# Fitting a nanobody to the pocket and rim of steroid Delta-isomerase

The surface of bacterial steroid Delta-isomerase that this nanobody covers is a largely hydrophobic pocket, bordered by helices and loops that mix nonpolar and charged side chains. All structures and binding changes described here are computed predictions, not experimental observations.

Target sequence: MPDPVRMEAAVHEYVAAFADGSPERVAALFAEDATVEDPVGTPPHVGREAILVFYAESMKTGAKLTLEGPVRLTADHAVFPFSVHLHWEGSDKRVDVIDTFRFNENNQIIEMRAYFGPLNMHGFA

Starting nanobody: QLQLVESGGGLVQAGGSMRLSCAASRNIEYYKVGWHRQAPGKQRELVAKIFLETPDYADSVKGRFTISRDNTKNTVYLQMNSLKVEDTAVYYCAASGLWGSSRYWGQGTQVTVSS

Backbone model:
């Protein structure tokens, strides 16, 4: 069983890594064979190397995350609401997202899923 | 990592119509996709772009060109009507992902409008 204190700490580290602009800090949270589905319904990024590339690319927008409520914890999941603030094509954008992280026995993220759709995206039209 | 292939270019008479296609190597639903063109001796310019279902057009083509997408085919289209000689250019498809600033380009397709 993963440790709920470490699961919650991983969420805060994820947010802090974006504040620092460090895709390496994000990638370090993941298992070697982990997946990121962002958003849900798109092909996942598979493996830590692909995940590093994905977050490096996303951080080029200057994306910063703000937690919008408490982290929910289960035996092996952390679920949290947040907003993404980014600069894209000359103007500021916001996306309202819920992430789920599923953890393995070593307190590493093995599955990340980001929940949002077009109605959660602001400033893109 | 993302590959874009344009097709549909060629020779057309002024006043005619043509449809360009941009086929992507993977799902592009959350990509911003656009058409750019470069006439001889000119800089490459944005013609039309689409994100989700919302298009945007350069003033020079409004009312004549229509951009659309079919996410089941990973394809974006540019329907060009009432073509003018000044629309003659190489047309390029470009895409960027929702979370990234990197832009991917196709090889281009020639459109030639004859008088």
């Amino acid at each position: 069983m993963p440790d709920p204190v470490r699961m919650e700490a991983a969420v805060h580290e994820y947010v802090a890594a974006f504040a620092d602009g460090s895709p390496e800090r994000v990638a370090a949270l993941f298992a070697e064979d982990a997946t990121v589905e962002d958003p849900v319904g798109t092909p996942p990024h598979v493996g830590r190397e692909a995940i590093l590339v994905f977050y490096a690319e996303s951080m080029k927008t200057g994306a910063k995350l703000t937690l919008e409520g408490p982290v929910r914890l289960t035996a092996d999941h952390a679920v949290f609401p947040f907003s993404v603030h980014l600069h894209w094509e000359g103007s500021d954008k916001r996306v309202d997202v819920i992430d789920t992280f599923r953890f393995n026995e070593n307190n590493q993220i093995i599955e990340m899923r980001a929940y949002f759709g077009p109605l959660n995206m602001h400033g893109f039209a | 990592q993302l590959q874009l292939v344009e097709s549909g270019g060629g020779l057309v008479q002024a006043g005619g119509s043509m449809r360009l296609s941009c086929a992507a190597s993977r799902n592009i639903e959350y990509y911003k996709v656009g058409w750019h063109r470069q006439a001889p001796g000119k800089q490459r310019e944005l013609v039309a772009k689409i994100f989700l279902e919302t298009p945007d057009y350069a003033d020079s083509v409004k009312g004549r060109f229509t951009i659309s997408r079919d996410n089941t085919k990973n394809t974006v289209y540019l329907q060009m009507n009432s073509l003018k000689v000044e629309d003659t250019a190489v047309y390029y498809c470009a895409a960027s992902g929702l979370w990234g600033s990197s832009r991917y380009w196709g090889q281009g397709t020639q459109v030639t409008v004859s008088s």

Residues are numbered sequentially along each chain, not by an antibody convention. Each variant is compared with its parent, the best design so far, and its mutations carry forward only if predicted binding improves.

## CDR3 in and around the pocket

The first variant changes G to F at position 97 and W to V at position 99. Binder G97 grazes target W88, while W99 lies among target F54, S58, V84, L86, V95 and F116, hydrogen-bonding to D38 and, backbone to backbone, to S58. Checked in silico, the pair looks like a downgrade. No reliable pose emerges. Valine probably underfills the pocket, though phenylalanine could also crowd the loop.

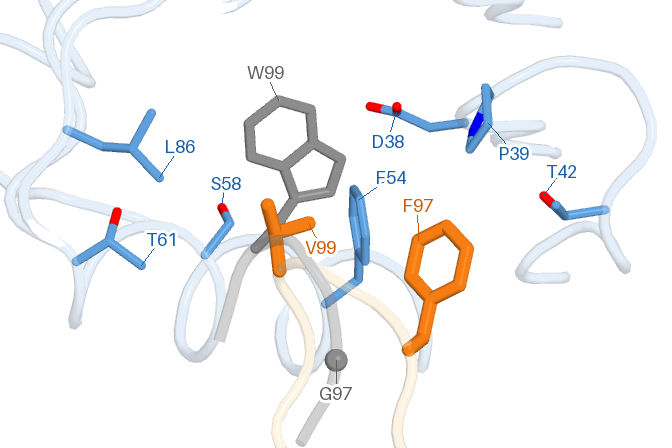
W to V at position 99 and G to F at position 97 near target D38, F54 and L86, with old side chains gray, new ones orange and target residues blue. Dashes in these pictures mark polar contacts in a single prediction; a bond that most other predictions lack is treated as absent in the text.

Next comes G to S at position 100, where the binder's backbone hydrogen-bonds to target W88. This variant should bind about as well as the parent. Serine bonds to target E57 instead, and binder T54 gains contact with target A125. Trading one hydrogen bond for another may leave little net benefit.

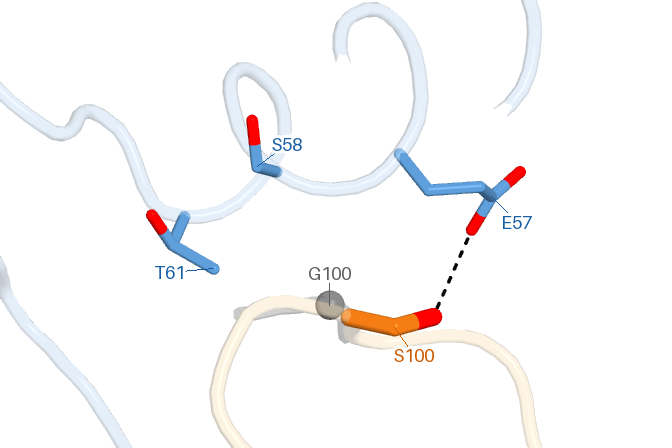
G to S at position 100, beside target E57, S58 and T61.

Binder S102 hydrogen-bonds to target E57 through both backbone and side chain. Changing S to P at position 102 is likely detrimental to binding. The complex cannot be modelled with confidence, but proline lacks an amide hydrogen and restricts the backbone, either of which could unsettle this stretch.

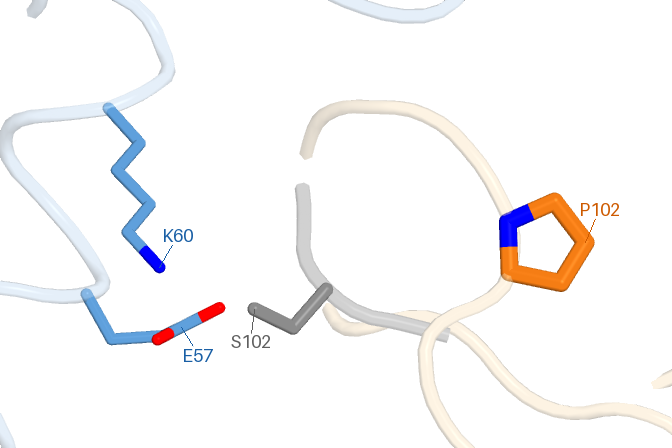
S to P at position 102, laid onto the parent's pose near target E57 and K60.

The same bonds to target E57 are at stake with S to N at position 102. With this mutation, predicted affinity holds steady. Asparagine only brushes E57, and binder T54 meets target A125. The serine's bonds therefore seem dispensable when another small polar residue takes its place.

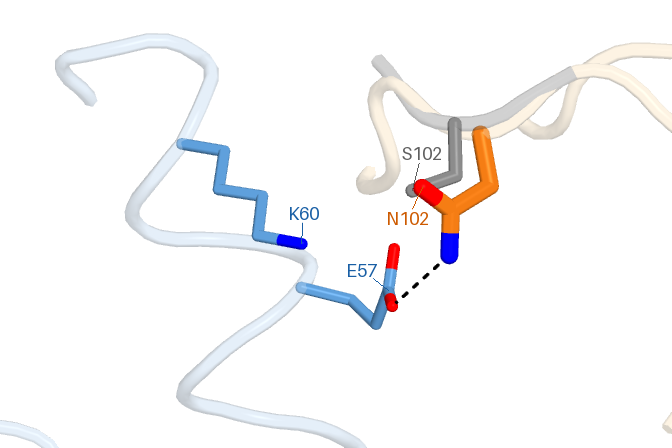
S to N at position 102, beside target E57 and K60.

Another variant pairs K to H at position 49 with L to D at position 98. Binder K49 lightly touches target E89, and L98 rests against target F116, M121 and F124. In silico, this looks like a step down. There is no dependable pose, but a carboxylate would plausibly be costly to bury in that nonpolar patch. The histidine's share is unknown.

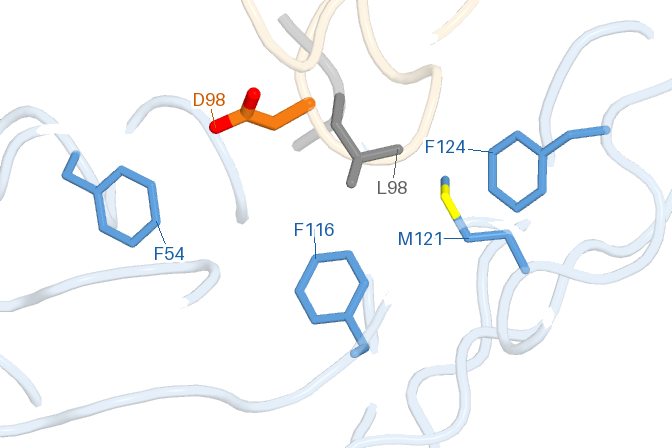
L to D at position 98, near target F116, M121 and F124.

S to G at position 101 now accompanies S to P at position 102. The first serine skims target E57 and K60, and the second bonds to E57. The variant should bind less tightly than the parent. Its placement is uncertain, as with proline alone, so a flexible neighbour apparently does not compensate for the proline.

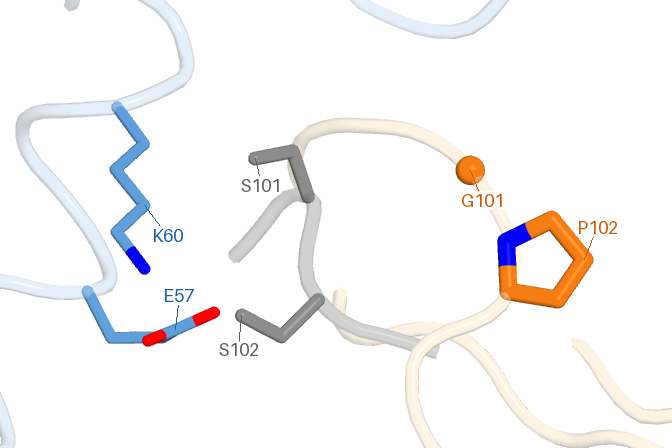
S to G at position 101 and S to P at position 102, laid onto the parent's pose near target E57 and K60.

Consider L to V at position 98 with G to S at position 100. The leucine touches target F116, M121 and F124, and the glycine bonds to target W88. The combination is likely neutral for binding. Valine keeps only F116, and serine bonds to target E57. Binder W99 adds packing against target D38 but loses its backbone bond to S58, while binder R103 forms a salt bridge with target E89. Gains and losses may cancel.

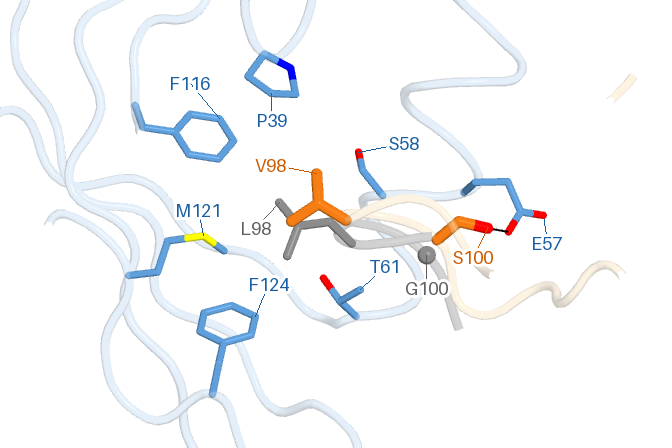
L to V at position 98 and G to S at position 100, with target E57, F116, M121 and F124.

W to F at position 99 alters the residue that occupies the pocket and bonds to target D38, while S to G at position 101 alters a light contact with target E57 and K60. With both introduced, computed affinity falls. No trustworthy pose is available. Phenylalanine is smaller than tryptophan and lacks its ring NH, so being aromatic may not suffice, although glycine could also loosen the loop.

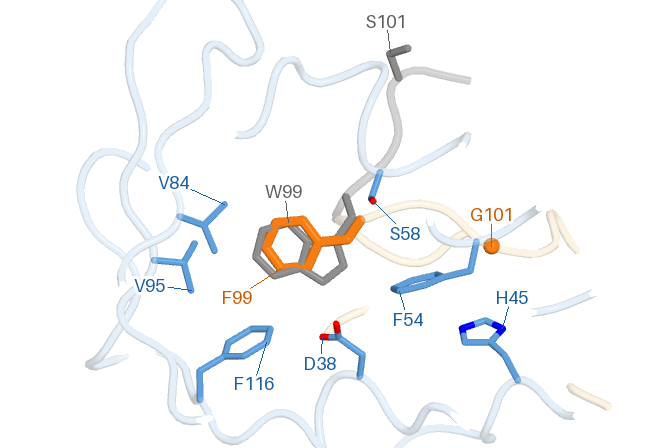
W to F at position 99 and S to G at position 101, with target D38, F54, V95 and F116.

With S to Y at position 102, a large ring replaces the serine that bonds to target E57. Modelled, it looks like a downgrade. The binding geometry is unresolved. Since asparagine is tolerated here, bulk is a likelier cause than loss of the serine's bonds.

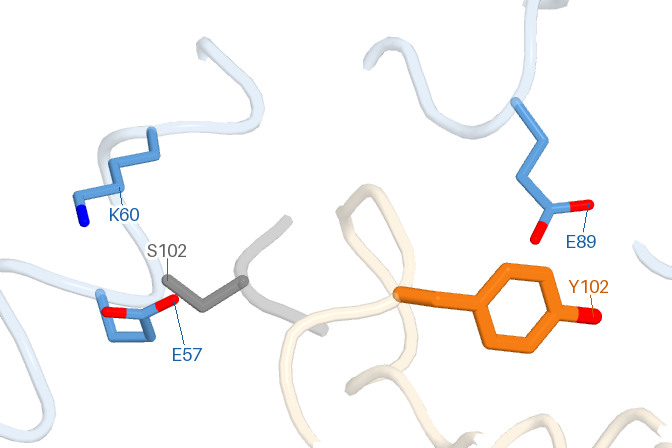
S to Y at position 102, laid onto the parent's pose near target E57, K60 and E89.

G to A at position 100 adds a methyl group where the backbone bonds to target W88. This variant should bind much as the parent does. Alanine only grazes target E57, binder L98 loses target F124, and binder T54 gains target A125. As with serine, there seems to be room for a small side chain.

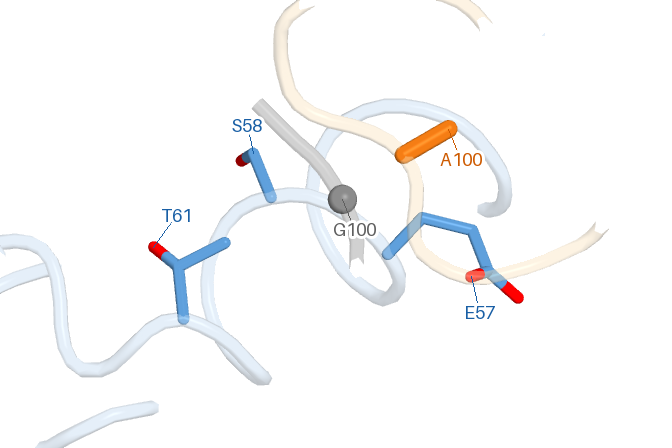
G to A at position 100, beside target E57, S58 and T61.

W to P at position 99 replaces the pocket tryptophan, with its bonds to target D38 and S58. The mutation is likely harmful to binding. No pose can be assigned with confidence. As in the other replacements here, lost pocket filling and the missing ring NH are plausible causes, and this time no second mutation clouds the comparison.

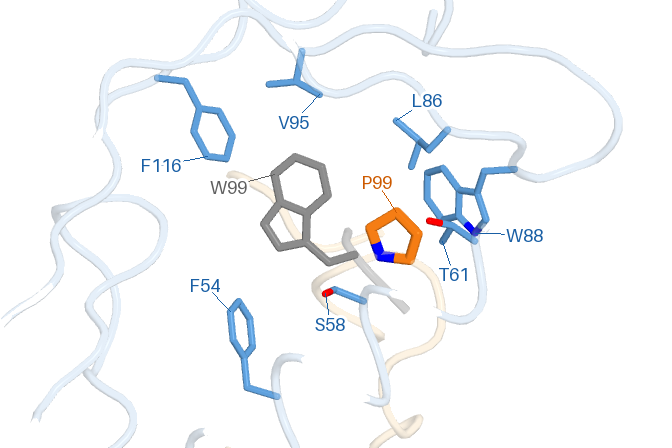
W to P at position 99, near target F54, L86, V95 and F116.

## CDR1, CDR2 and CDR3 along the rim

In CDR1, Y to L at position 30 changes a residue lying against target P39 and T42. Predicted affinity stays about level. The pose shifts, and leucine touches target P39, F116 and P118. Binder R26, E29 and Y31 pick up target P43, P118 and T42, respectively. Meanwhile binder L52 leaves target P118, L98 leaves target F124, and W99 loses its backbone bond to target S58. Contact appears to be redistributed without net gain.

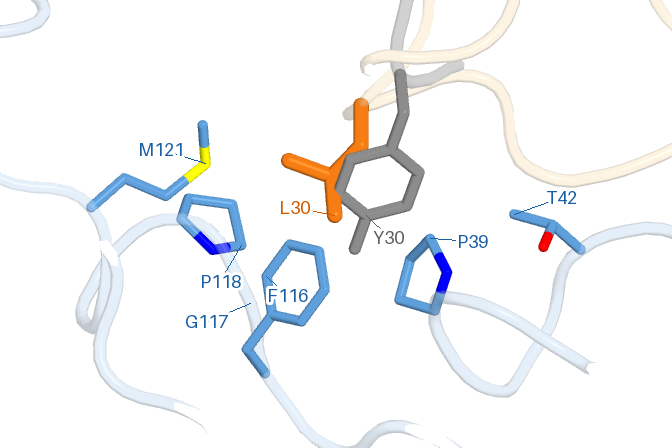
Y to L at position 30, with target P39, T42, F116 and P118.

The next variant combines R to Q at position 26 with S to V at position 101. The arginine brushes target P43, and the serine skims target E57 and K60. Checked in silico, it looks like an upgrade, and it becomes the parent. Glutamine makes no lasting contact, whereas valine lies against K60 and forms a backbone hydrogen bond to E57. Valine may suit the hydrocarbon stem of that lysine, but neither mutation is tested alone.

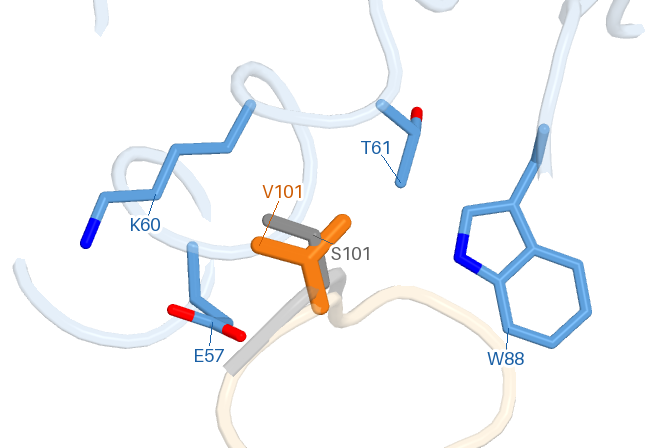
S to V at position 101, with target E57, K60, T61 and W88.

Now F to R at position 51 joins G to R at position 100. In this parent, the phenylalanine touches target M121 and F124, and the glycine grazes target E57, T61 and W88. The variant should bind less tightly. Binder R51 keeps F124 and forms a salt bridge with target E89, while R100 leans on E57. Binder K32 gains a bridge to E89, K49 loses its own, and V101 loses its backbone bond to E57. The rearranged charge pairs may not repay the lost nonpolar contact and hydrogen bond.

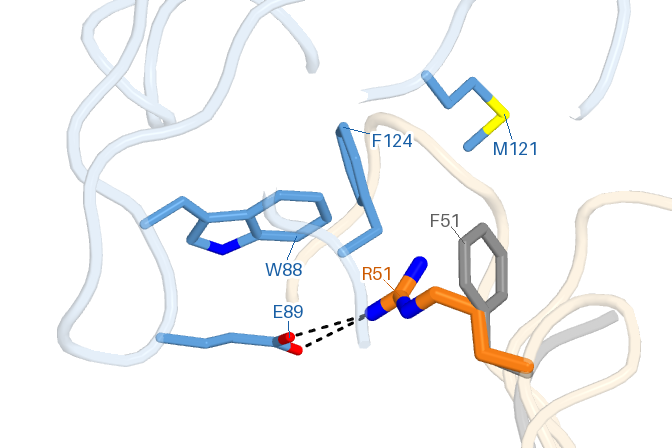
F to R at position 51, with target W88, E89, M121 and F124.

## The CDR3 base and the face near target W88 and E89

R to Y at position 103 changes a binder residue with no persistent target contact. It is likely beneficial for binding and carries forward. Tyrosine has no stable contact either, so the contacts do not explain this result.

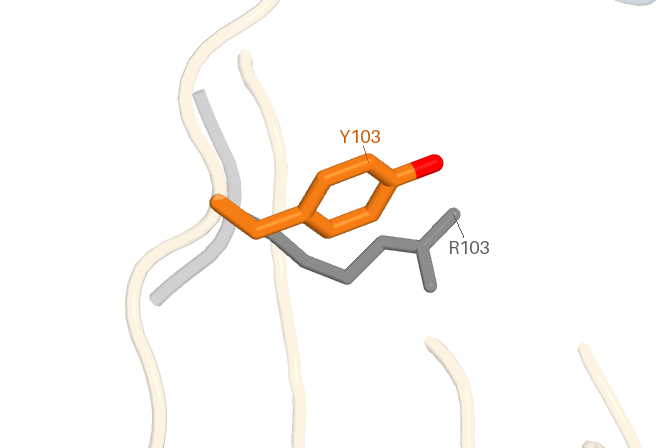
R to Y at position 103, with no target residue close enough to draw.

S to L at position 96 also starts from a residue without a regular partner on the target. With leucine introduced, predicted affinity rises, giving a new parent. Leucine settles against target W88 and E89. The backbones of binder G97 and G100 gain hydrogen bonds to W88, and binder Y103 bonds to E89, although K49 loses its salt bridge there. The larger side chain probably fills a gap and steadies CDR3 against the target's tryptophan.

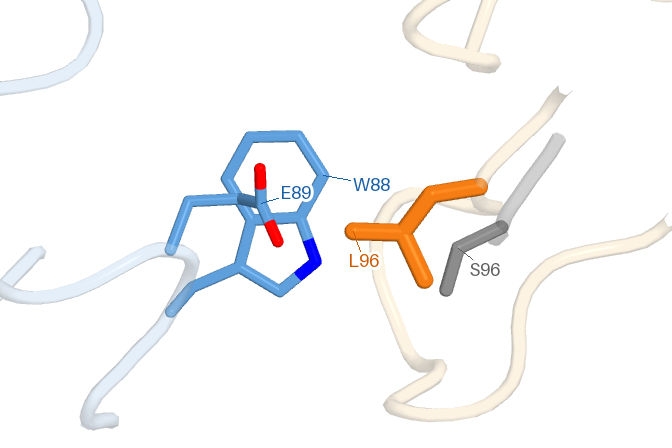
S to L at position 96, beside target W88 and E89.

K to L at position 32 comes with G to S at position 100. The lysine touches target W88 and E89, forming a salt bridge with the latter, and the glycine's backbone bonds to W88. In silico this looks like an improvement, and both mutations are kept. Leucine retains both packing partners, while binder K49 regains its bridge to E89. Serine keeps the W88 bond and adds packing and a hydrogen bond with target E57. Binder L52 and Y103 lose packing against target M121 and E89, respectively. Leucine may suit the W88 ring, but serine's earlier neutral result comes from a different parent, so the credit cannot be divided.

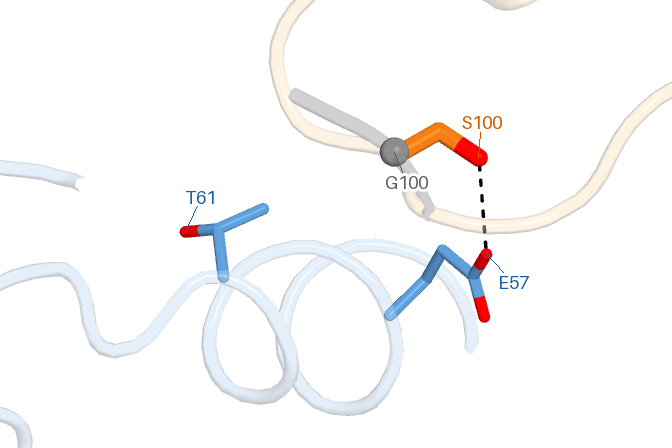
G to S at position 100, beside target E57 and T61.

K to R at position 49 is paired with G to V at position 97. The lysine bridges to target E89, and the glycine's backbone bonds to target W88. This variant should bind more weakly than the parent. The pose shifts: arginine bonds to the backbone of target P118 and M121, and valine finds no steady partner. Binder L32 moves from target W88 to M121, Y30 trades target P39 and M121 for P43, and binder H36 bonds to the backbone of target A125. Either mutation could be dislodging the binder from W88 and E89.

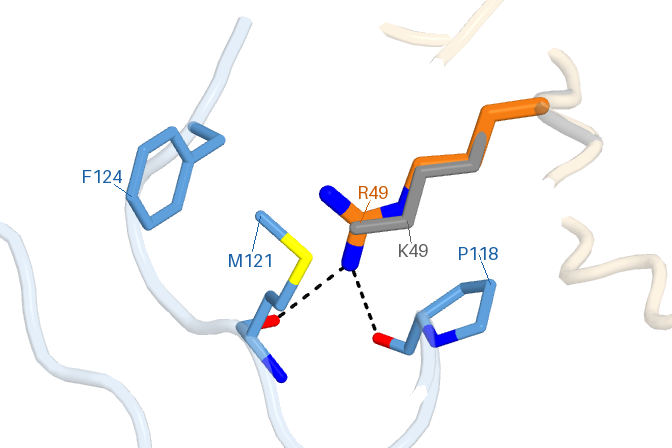
K to R at position 49, with the parent laid onto the new pose near target P118, M121 and F124.

## The whole interface

The best design carries R to Q at position 26, K to L at 32, S to L at 96, G to S at 100, S to V at 101 and R to Y at 103. Its predicted binding is far better than the starting nanobody's, and its interface is modelled with confidence.

Final nanobody: QLQLVESGGGLVQAGGSMRLSCAASQNIEYYLVGWHRQAPGKQRELVAKIFLETPDYADSVKGRFTISRDNTKNTVYLQMNSLKVEDTAVYYCAALGLWSVSYYWGQGTQVTVSS

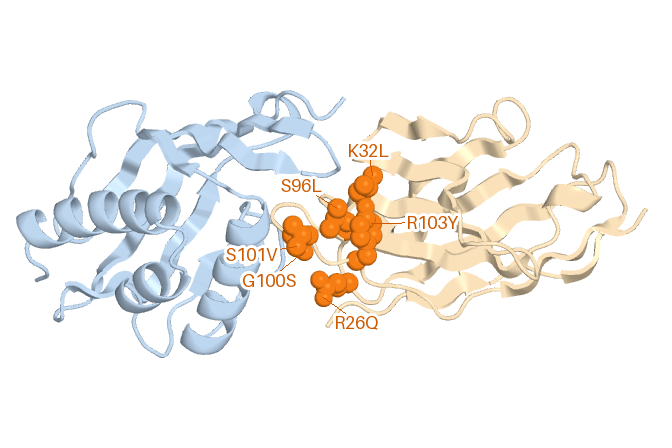
The final complex, with the target pale blue, the binder pale orange and side chains that differ from the start as orange spheres.

The predictions favor tryptophan at binder position 99, filling the pocket and bonding to target D38. Nonpolar residues at 98 and 51 cover target M121 and F124, while tyrosine or leucine at 30 meets target P39. Around target W88 and E89, the favored arrangement has leucines at 96 and 32, glycine at 97, lysine at 49 and tyrosine at 103. Along target E57 and K60, it has a small residue at 100, valine at 101 and a small polar residue at 102.

The predictions argue against shrinking binder W99 and against proline or tyrosine at 102. With less certainty, because the mutations come in pairs, they also disfavor charge at 51 or 98, arginine at 100, larger residues at 97 and replacing the lysine at 49.